Substitutions in a nanobody designed against a DUF1127 domain-containing protein

The target was a DUF1127 domain-containing protein, with this sequence: MALVQDIQLTEGGFTALKAKFSEALARRKVYRQTLNELRTLSNRELADLGLNHSMITRVAYEAAYGK

The starting nanobody, numbered sequentially along its chain, was: QVQLVESGGGLVQAGGSLRLSCAASGNLGTILGMGWYRQTPGSQRELVATILLLGGRFAGNTNYVDSVKGRFTISGDNAKNTVYLQMSSLKPEDTAVYYCNLKGRFGRGSGREDYWGQGTQVTVSS

Predicted complex (target, then binder):
């Protein structure tokens, strides 16, 4: 099982795969940036936003991947 | 330097409506949220409503104090870095000075208090 069978190796398929990979990197960057920034807020600031520290990972994930 | 400009306050009859605006300008760095707080004489500032910014956009994550749920709606305009508070079914208890606030990290030495507006008076007569 050397290859992913649903990947097309035509030039159009390669271009689409590259674009999908680039989008994935951009979304991961959004995730990491959002998470790091939310970690800088105090407990009071988080509470005012309707959040707590246990929620910040899910919030950052939704910012990057949820829409 | 950051500037916050509130507008839209005034005198209104109970049951009426007002829309507050808060425009943020200057070196805004990373904004994680915007919100409205209110204060009456002799009391601390009270949270009214906040809206979260996710990936640089006003998002659907909002928070309200219980006393305004269903009556007030916070929203934002991403292009203008402006937050709005639509206030409906106003009560005399809503009378206060309303302050806009930015949440985020704009340099460690700035402090959170540097990101408050001047306040706008809302007066609800019975």
């Amino acid at each position: 099982m050397a290859l992913v069978q649903d990947i097309q190796l035509t030039e159009g398929g390669f271009t689409a795969l590259k674009a999908k990979f680039s989008e994935a990197l951009a979304r991961r960057k959004v995730y990491r940036q959002t998470l790091n920034e939310l970690r800088t807020l105090s407990n009071r600031e988080l509470a005012d936003l309707g959040l707590n520290h246990s929620m910040i990972t899910r919030v950052a994930y939704e910012a990057a991947y949820g829409k | 330097q950051v500037q916050l400009v509130e507008s839209g306050g005034g005198l209104v009859q109970a049951g009426g409506s007002l829309r507050l605006s808060c425009a943020a300008s200057g070196n805004l760095g990373t904004i994680l949220g915007m919100g409205w707080y209110r204060q009456t004489p002799g009391s601390q500032r009270e949270l009214v409503a906040t809206i979260l910014l996710l990936g640089g956009r006003f998002a659907g994550n909002t928070n309200y104090v219980d006393s305004v749920k269903g009556r007030f709606t916070i929203s934002g305009d991403n292009a203008k870095n402006t937050v709005y508070l639509q206030m409906s079914s106003l009560k005399p208890e809503d009378t206060a000075v309303y302050y806009c606030n930015l949440k985020g990290r704009f340099g460690r030495g700035s402090g959170r208090e540097d990101y408050w507006g001047q306040g706008t008076q809302v007066t609800v007569s019975s």

Every structure and every effect on binding described here was computed, not measured.

The first mutant had phenylalanine in place of the binder's Ile51, isoleucine in place of Leu52 and threonine in place of Arg112. In CDR2, Ile51 had grazed target Leu49 and Leu52 had rested against it; in CDR3, Arg112 had formed a salt bridge with target Glu45. The predicted result was a loss of binding. No reliable pose emerged, and the loss could not be assigned to any one substitution.

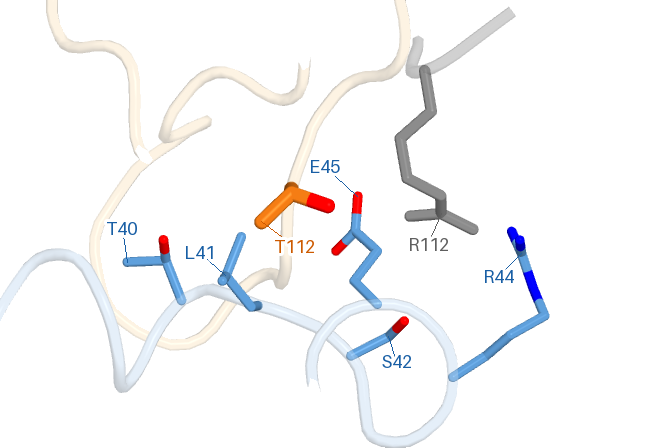
Threonine (orange) in place of Arg112 (gray), overlaid on the earlier pose, with target residues including Arg44 and Glu45 in blue. Dashes in these pictures mark polar contacts in a single prediction; the text goes by what most predictions agree on, which may be fewer bonds.

Next came phenylalanine in place of Leu32, asparagine in place of Leu53 and serine in place of Gly109. Only Leu32, in CDR1, had made steady contact, with target Glu37 and Leu41. Predicted affinity was lower than the starting design's. The mutant could not be placed with confidence, leaving the cause open.

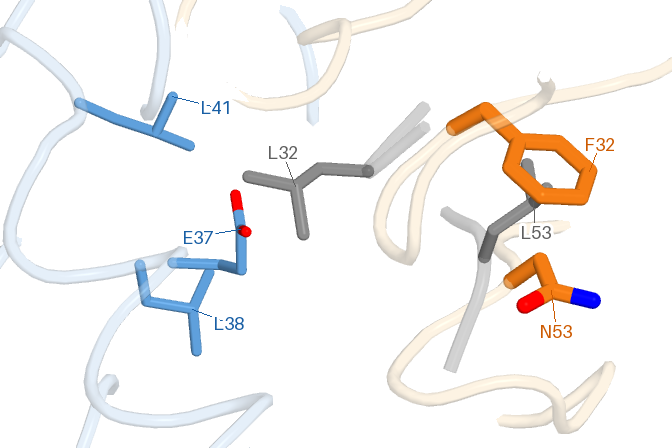
Phenylalanine and asparagine in place of Leu32 and Leu53, with target Glu37, Leu38 and Leu41.

Another mutant combined threonine in place of Leu54 with aspartate in place of both Gly55 and Gly104. Leu54, in CDR2, had lain against target Val59 and Ala63, Gly55 had lacked a steady partner, and Gly104 had brushed target Leu41. With these substitutions introduced, modelled binding was greatly weakened. No dependable pose was found, though trading a hydrophobic side chain for a polar one and adding charges near nonpolar surface may both have been costly.

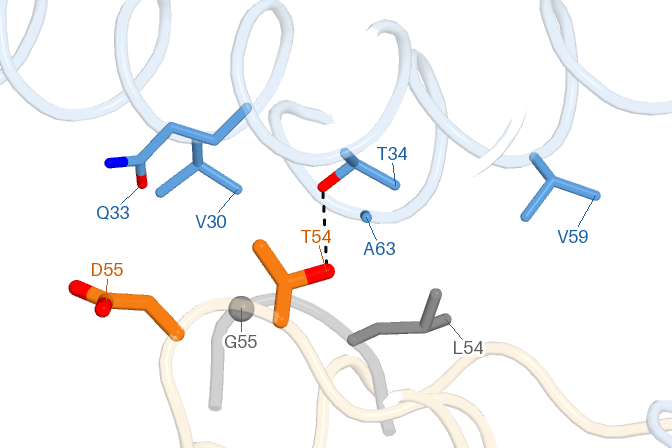
Threonine and aspartate in place of Leu54 and Gly55, with target Thr34, Val59 and Ala63.

CDR2 then received serine in place of Thr50 and valine in place of both Leu52 and Leu54. Thr50 had hydrogen-bonded to the backbone of target Asp48, while the leucines had covered target Leu49, Val59 and Ala63. For this mutant, predicted affinity fell. Its pose was uncertain, but all three side chains were smaller and perhaps filled the interface less well.

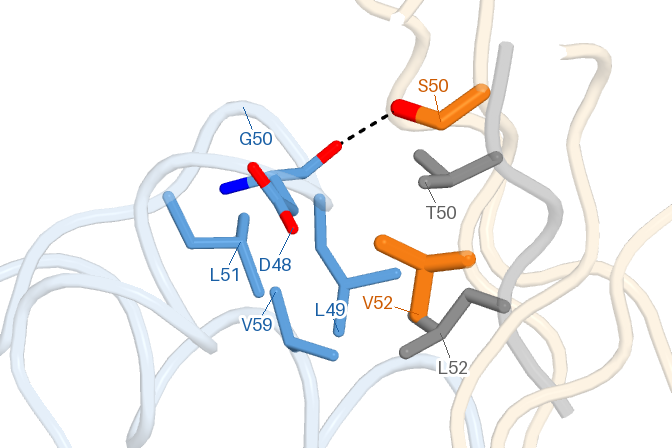
Serine and valine in place of Thr50 and Leu52, with target Asp48, Leu49 and Leu51.

The next mutant carried valine in place of Thr30, glycine in place of Arg108 and arginine in place of Ser110. Thr30, in CDR1, had leaned on target Glu37; neither CDR3 residue had a steady contact. Its computed binding surpassed the starting design's, making it the best design so far. Binder Val30 still met target Glu37, and Arg110 skimmed target Thr40. Elsewhere, Leu54 gained contact with target Thr34, and Asp114 approached the like-charged target Glu45. The added packing may have helped, but no single substitution could be credited.

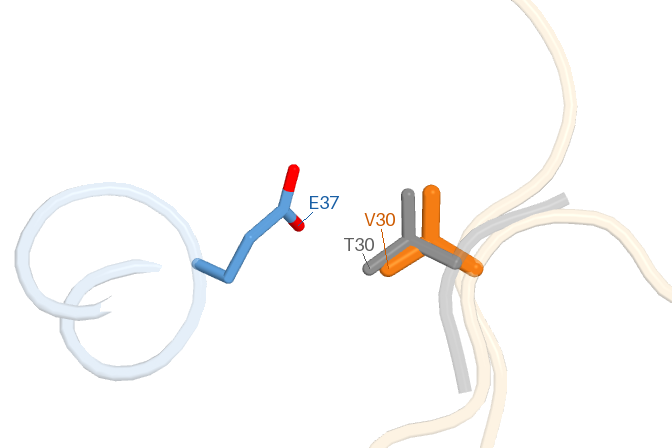
Valine in place of Thr30, with target Glu37.

On that design, tyrosine was tried in place of Gly33, a CDR1 residue that had only grazed target Leu49. The predicted outcome for target engagement was a loss. The ring reached target Leu41, Glu45 and Leu49, but binder Leu32 lost target Leu41, Thr50 lost target Leu49, and Leu52 switched from target Leu51 to Leu49. The tyrosine apparently made its contacts at its neighbors' expense.

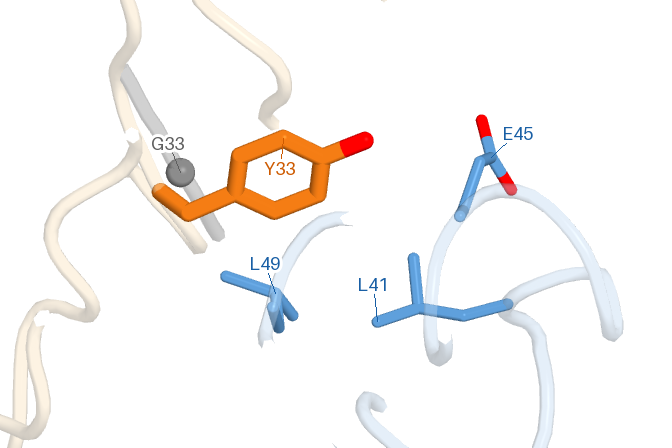
Tyrosine in place of Gly33, with target Leu41, Glu45 and Leu49.

Arginine was then put in place of Lys103, a CDR3 residue that lay against target Leu49. The result was a large predicted loss of binding. No trustworthy pose remained. Since the positive charge was preserved, the broader tip of arginine may have fitted poorly where lysine had sat.

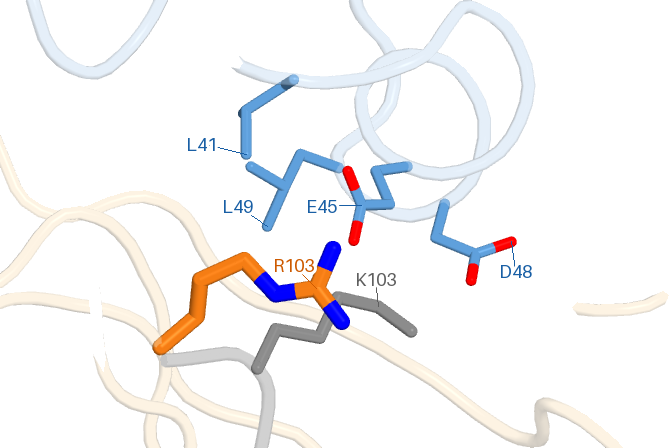
Arginine in place of Lys103, with target Glu45, Asp48 and Leu49.

A further mutant joined arginine in place of Lys103 to glutamine in place of Gly33 and leucine in place of Arg112. Lys103 and Gly33 had bordered target Leu49, while Arg112 had touched target Leu41 and paired with target Glu45. Expected affinity was far lower than for the best design so far. The pose was unresolved, and the added substitutions evidently failed to rescue arginine at position 103.

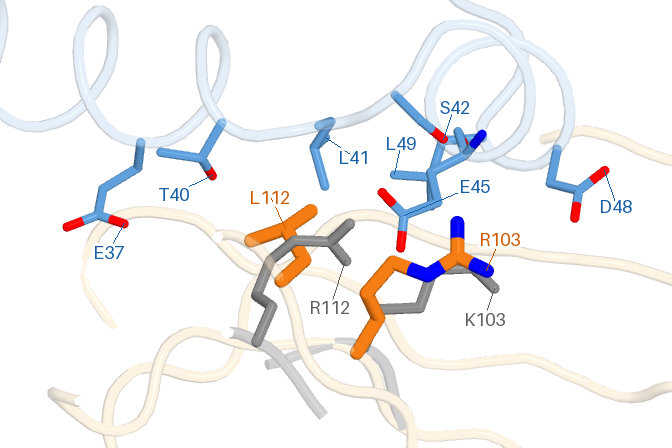
Leucine and arginine in place of Arg112 and Lys103, overlaid on the earlier pose, with target Leu41, Glu45 and Asp48.

Glutamine in place of Gly33, at the edge of target Leu49, was also tried alone. When it entered the best design so far, predicted binding was sharply weakened. No clear pose resulted, but together with the tyrosine mutant this suggested that the position accommodated side chains poorly.

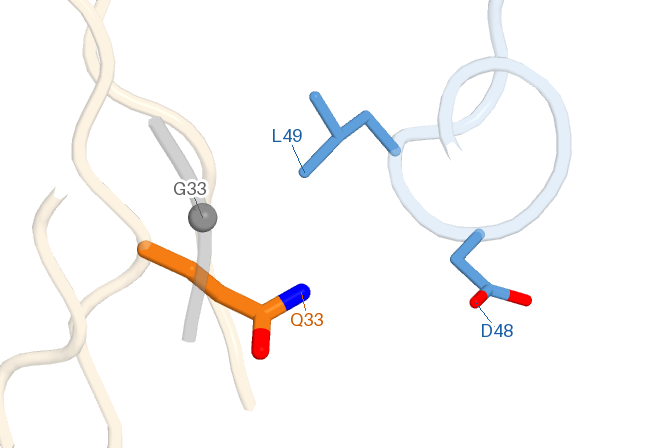
Glutamine in place of Gly33, with target Asp48 and Leu49.

Serine in place of Thr50 came next, by itself. The threonine had touched target Asp48 and Leu49 and hydrogen-bonded to the Asp48 backbone. Computed affinity dropped relative to the best design so far. Serine kept the hydrogen bond and the Leu49 contact but no longer nestled against Asp48, and binder Leu54 lost target Thr34. Threonine's methyl group therefore seemed to supply useful packing.

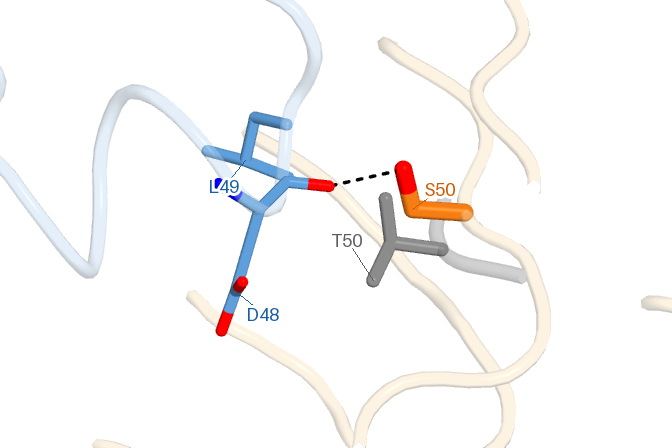
Serine in place of Thr50, with target Asp48 and Leu49.

The following mutant had leucine in place of binder Ile51, which had made only glancing contact with target Leu49. Its predicted binding trailed that of the best design so far. Leucine made the same faint contact, so the interface offered no explanation.

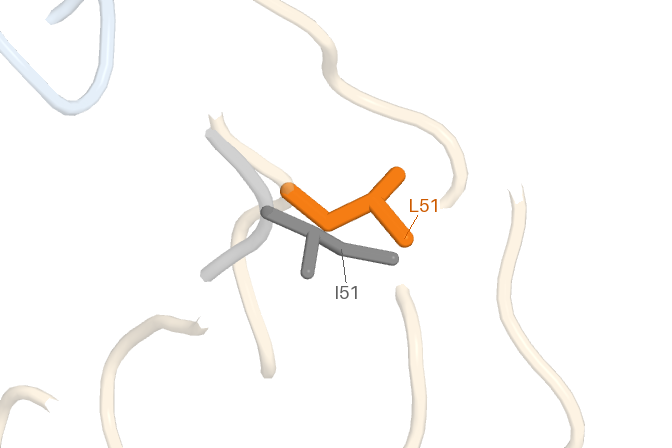
Leucine in place of binder Ile51, with no target residue near enough to draw.

Histidine in place of Ile51 was combined with asparagine in place of Arg110 and glutamate in place of Arg112. Ile51 and Arg110 had brushed target Leu49 and Thr40, respectively; Arg112 had met target Leu41 and formed a salt bridge with target Glu45. The modelled outcome was improved engagement, and all three substitutions were carried forward. His51 remained peripheral and Asn110 had no steady partner. Glu112 hydrogen-bonded to target Ser42 and formed a salt bridge with target Arg44, despite lying against the like-charged Glu45. Framework Asn61 gained contacts with the target's Leu49 backbone and Leu51, while Lys103 drew near the like-charged Arg44. The new polar bonds plausibly outweighed the repulsions, although the three substitutions were not separated.

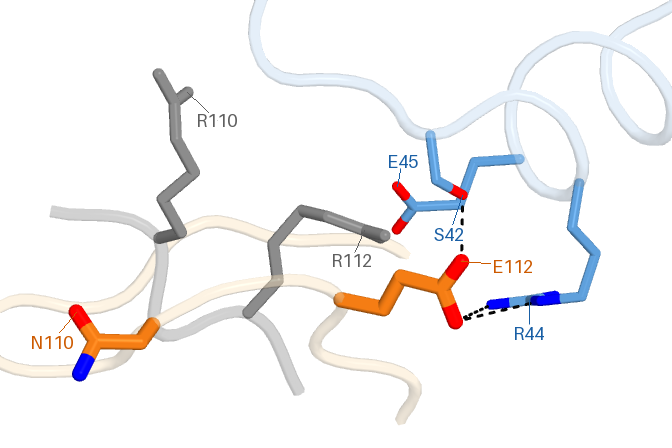
Glutamate and asparagine in place of Arg112 and Arg110, with the old binder overlaid on the new pose beside target Ser42, Arg44 and Glu45.

Leucine was next put in place of Glu112, the partner of target Ser42 and Arg44. The predicted result was a heavy loss of binding. Leucine lay against target Glu45 and Leu49 and bonded to Glu45 through its backbone, while binder Val30 and Leu47 lost target Glu37 and Asp48, respectively. This single substitution suggested that nonpolar packing could not replace glutamate's hydrogen bond and salt bridge.

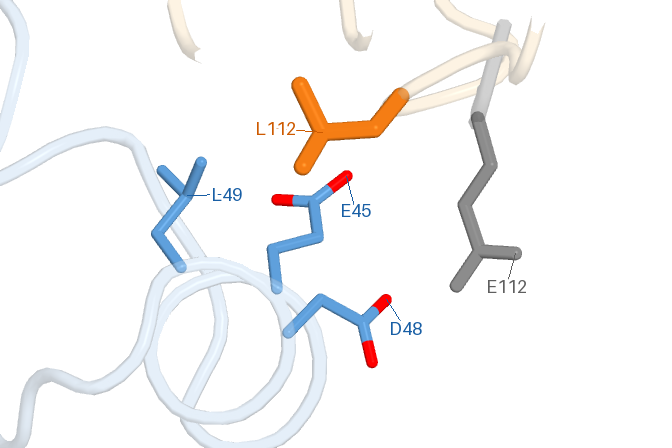
Leucine in place of Glu112, with the old binder overlaid on the new pose beside target Glu45, Asp48 and Leu49.

Another mutant had arginine in place of Gly55, a CDR2 residue that had only skimmed target Glu37. Predicted affinity was higher, and this became the best design so far. Arg55 stretched along target Val30 and Gln33, and its backbone hydrogen-bonded to target Glu37, though Asn61 lost target Leu51. No salt bridge appeared, so the benefit probably came from reaching more of the target helix.

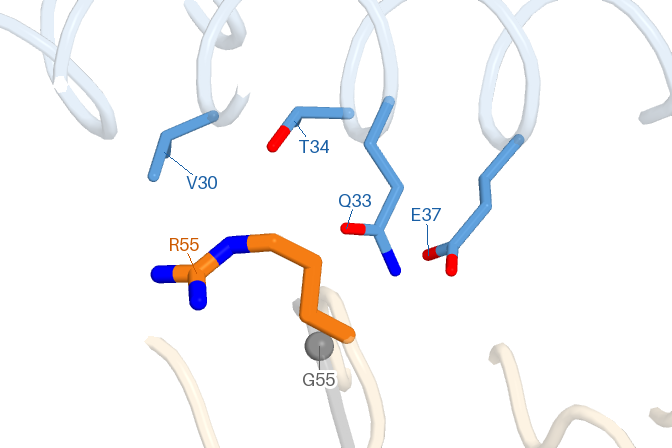
Arginine in place of Gly55, with target Val30, Gln33 and Glu37.

Histidine was then tried in place of Lys103, which in this design touched target Glu45, Asp48 and Leu49 and formed a salt bridge with Asp48. With it introduced, computed binding was greatly weakened. There was no reliable pose, but a shorter, mostly neutral ring would hardly preserve that bridge. Given the arginine result, both lysine's shape and its charge seemed to matter.

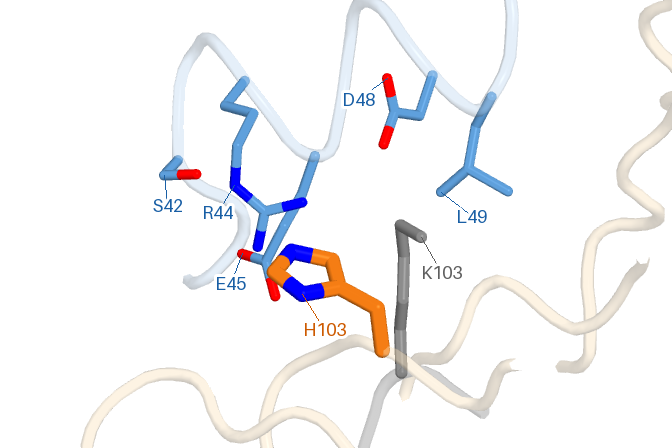
Histidine in place of Lys103, overlaid on the earlier pose, with target Glu45, Asp48 and Leu49.

The next mutant had isoleucine in place of Leu54, leucine in place of Glu112 and glycine in place of Asp114. Leu54 had rested on target Thr34 and Leu38, and both acidic residues had paired with target Arg44. Predicted affinity fell steeply. Ile54 touched target Thr34 and Ala63, Leu112 again met target Glu45 and Leu49, and Gly114 made no steady contact. Binder Val30, Leu47 and Arg55 also lost packing. Removing the partners of Arg44 was a likely cause, consistent with the effect of Leu112 alone.

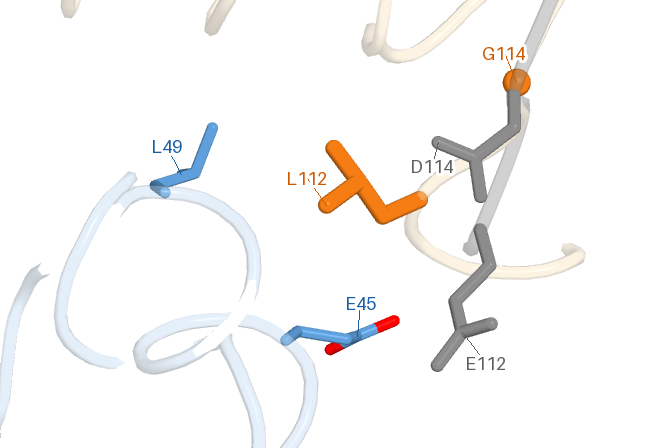
Leucine and glycine in place of Glu112 and Asp114, with the old binder overlaid on the new pose beside target Glu45 and Leu49.

Methionine in place of Leu32 came with lysine in place of Arg55 and glutamate in place of Asp114. On the target, Leu32 had contacted Glu37 and Leu41, Arg55 had spanned Val30, Gln33 and Glu37, and Asp114 had paired with Arg44. Modelled binding trailed far behind that of the best design so far. The pose shifted: Met32 only grazed target Leu49, Lys55 bonded to the backbone of target Ala63 and Gly66, and Glu114 had no steady partner. Thr50 traded its bond to the target's Asp48 backbone for neighboring ones. Together, three chemically conservative substitutions apparently sufficed to unseat the binder.

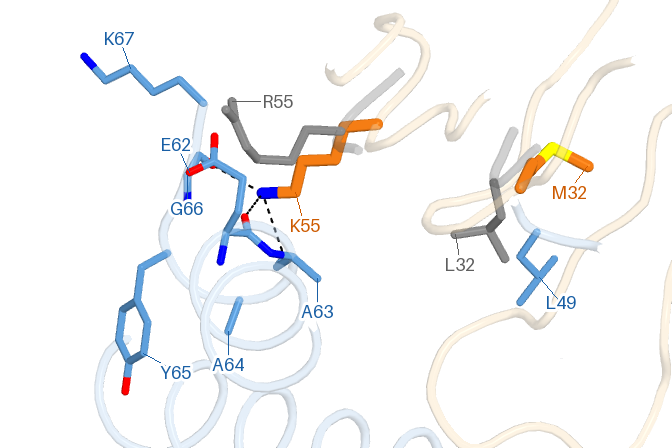
Lysine and methionine in place of Arg55 and Leu32, with the old binder overlaid on the new pose beside target Leu49, Ala63 and Gly66.

Phenylalanine in place of Leu32 was combined with aspartate in place of both Arg55 and Glu112. Leu32 and Arg55 had lined the target between Val30 and Leu41, and Glu112 had engaged target Ser42, Arg44 and Glu45. The predicted outcome was a loss of binding. Phe32 met target Leu41, Glu45 and Leu49, but both aspartates scarcely reached the target, and Arg105 lost a hydrogen bond to target Thr40. Aspartate may have been too short at both positions, though neither was tested alone.

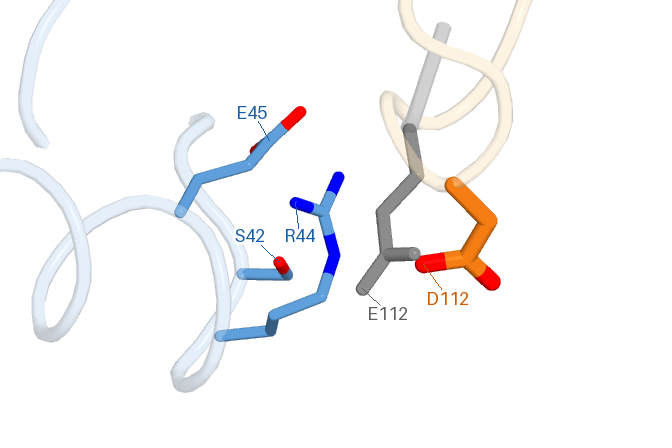
Aspartate in place of Glu112, with target Ser42, Arg44 and Glu45.

The best design overall carried Val30, His51, Arg55, Gly108, Asn110 and Glu112. Its predicted binding was far better than the starting design's, and its interface was modelled with moderate confidence. Its sequence was: QVQLVESGGGLVQAGGSLRLSCAASGNLGVILGMGWYRQTPGSQRELVATHLLLRGRFAGNTNYVDSVKGRFTISGDNAKNTVYLQMSSLKPEDTAVYYCNLKGRFGGGNGEEDYWGQGTQVTVSS

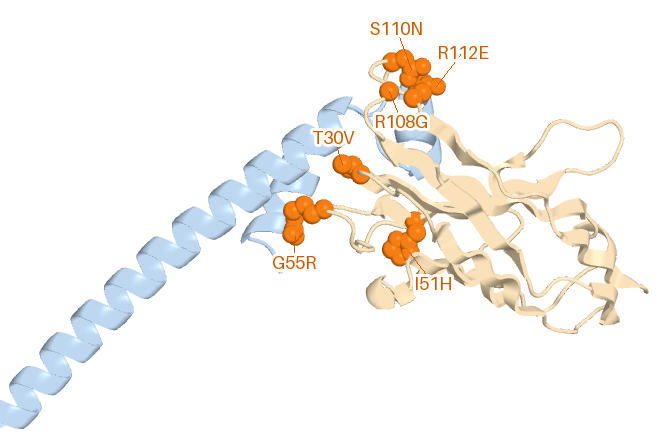
The final complex, with the target pale blue, the binder pale orange and the substituted side chains as orange spheres.

The predictions favored a binder that surrounded target Asp48 and Leu49. Lysine at position 103 supplied a salt bridge, threonine at 50 added a hydrogen bond and packing, and framework Tyr37, Leu47, Asn61 and Asn63 completed the site. Along the target stretch from Val30 to Leu41, they favored aliphatic side chains at binder positions 30, 32 and 54 and a long arginine at 55, with Leu52 covering target Leu51 nearby. In CDR3, the preferred arrangement set Glu112 against target Ser42 and Arg44, Asp114 against Arg44, and Arg105 against target Thr40 and Glu45.

The predictions disfavored tyrosine or glutamine in place of Gly33, arginine or histidine in place of Lys103, serine in place of Thr50, and leucine at binder position 51 or 112. Neither chemical similarity nor extra contacts ensured better predicted binding, and new contacts tended to help when the established ones largely stayed in place.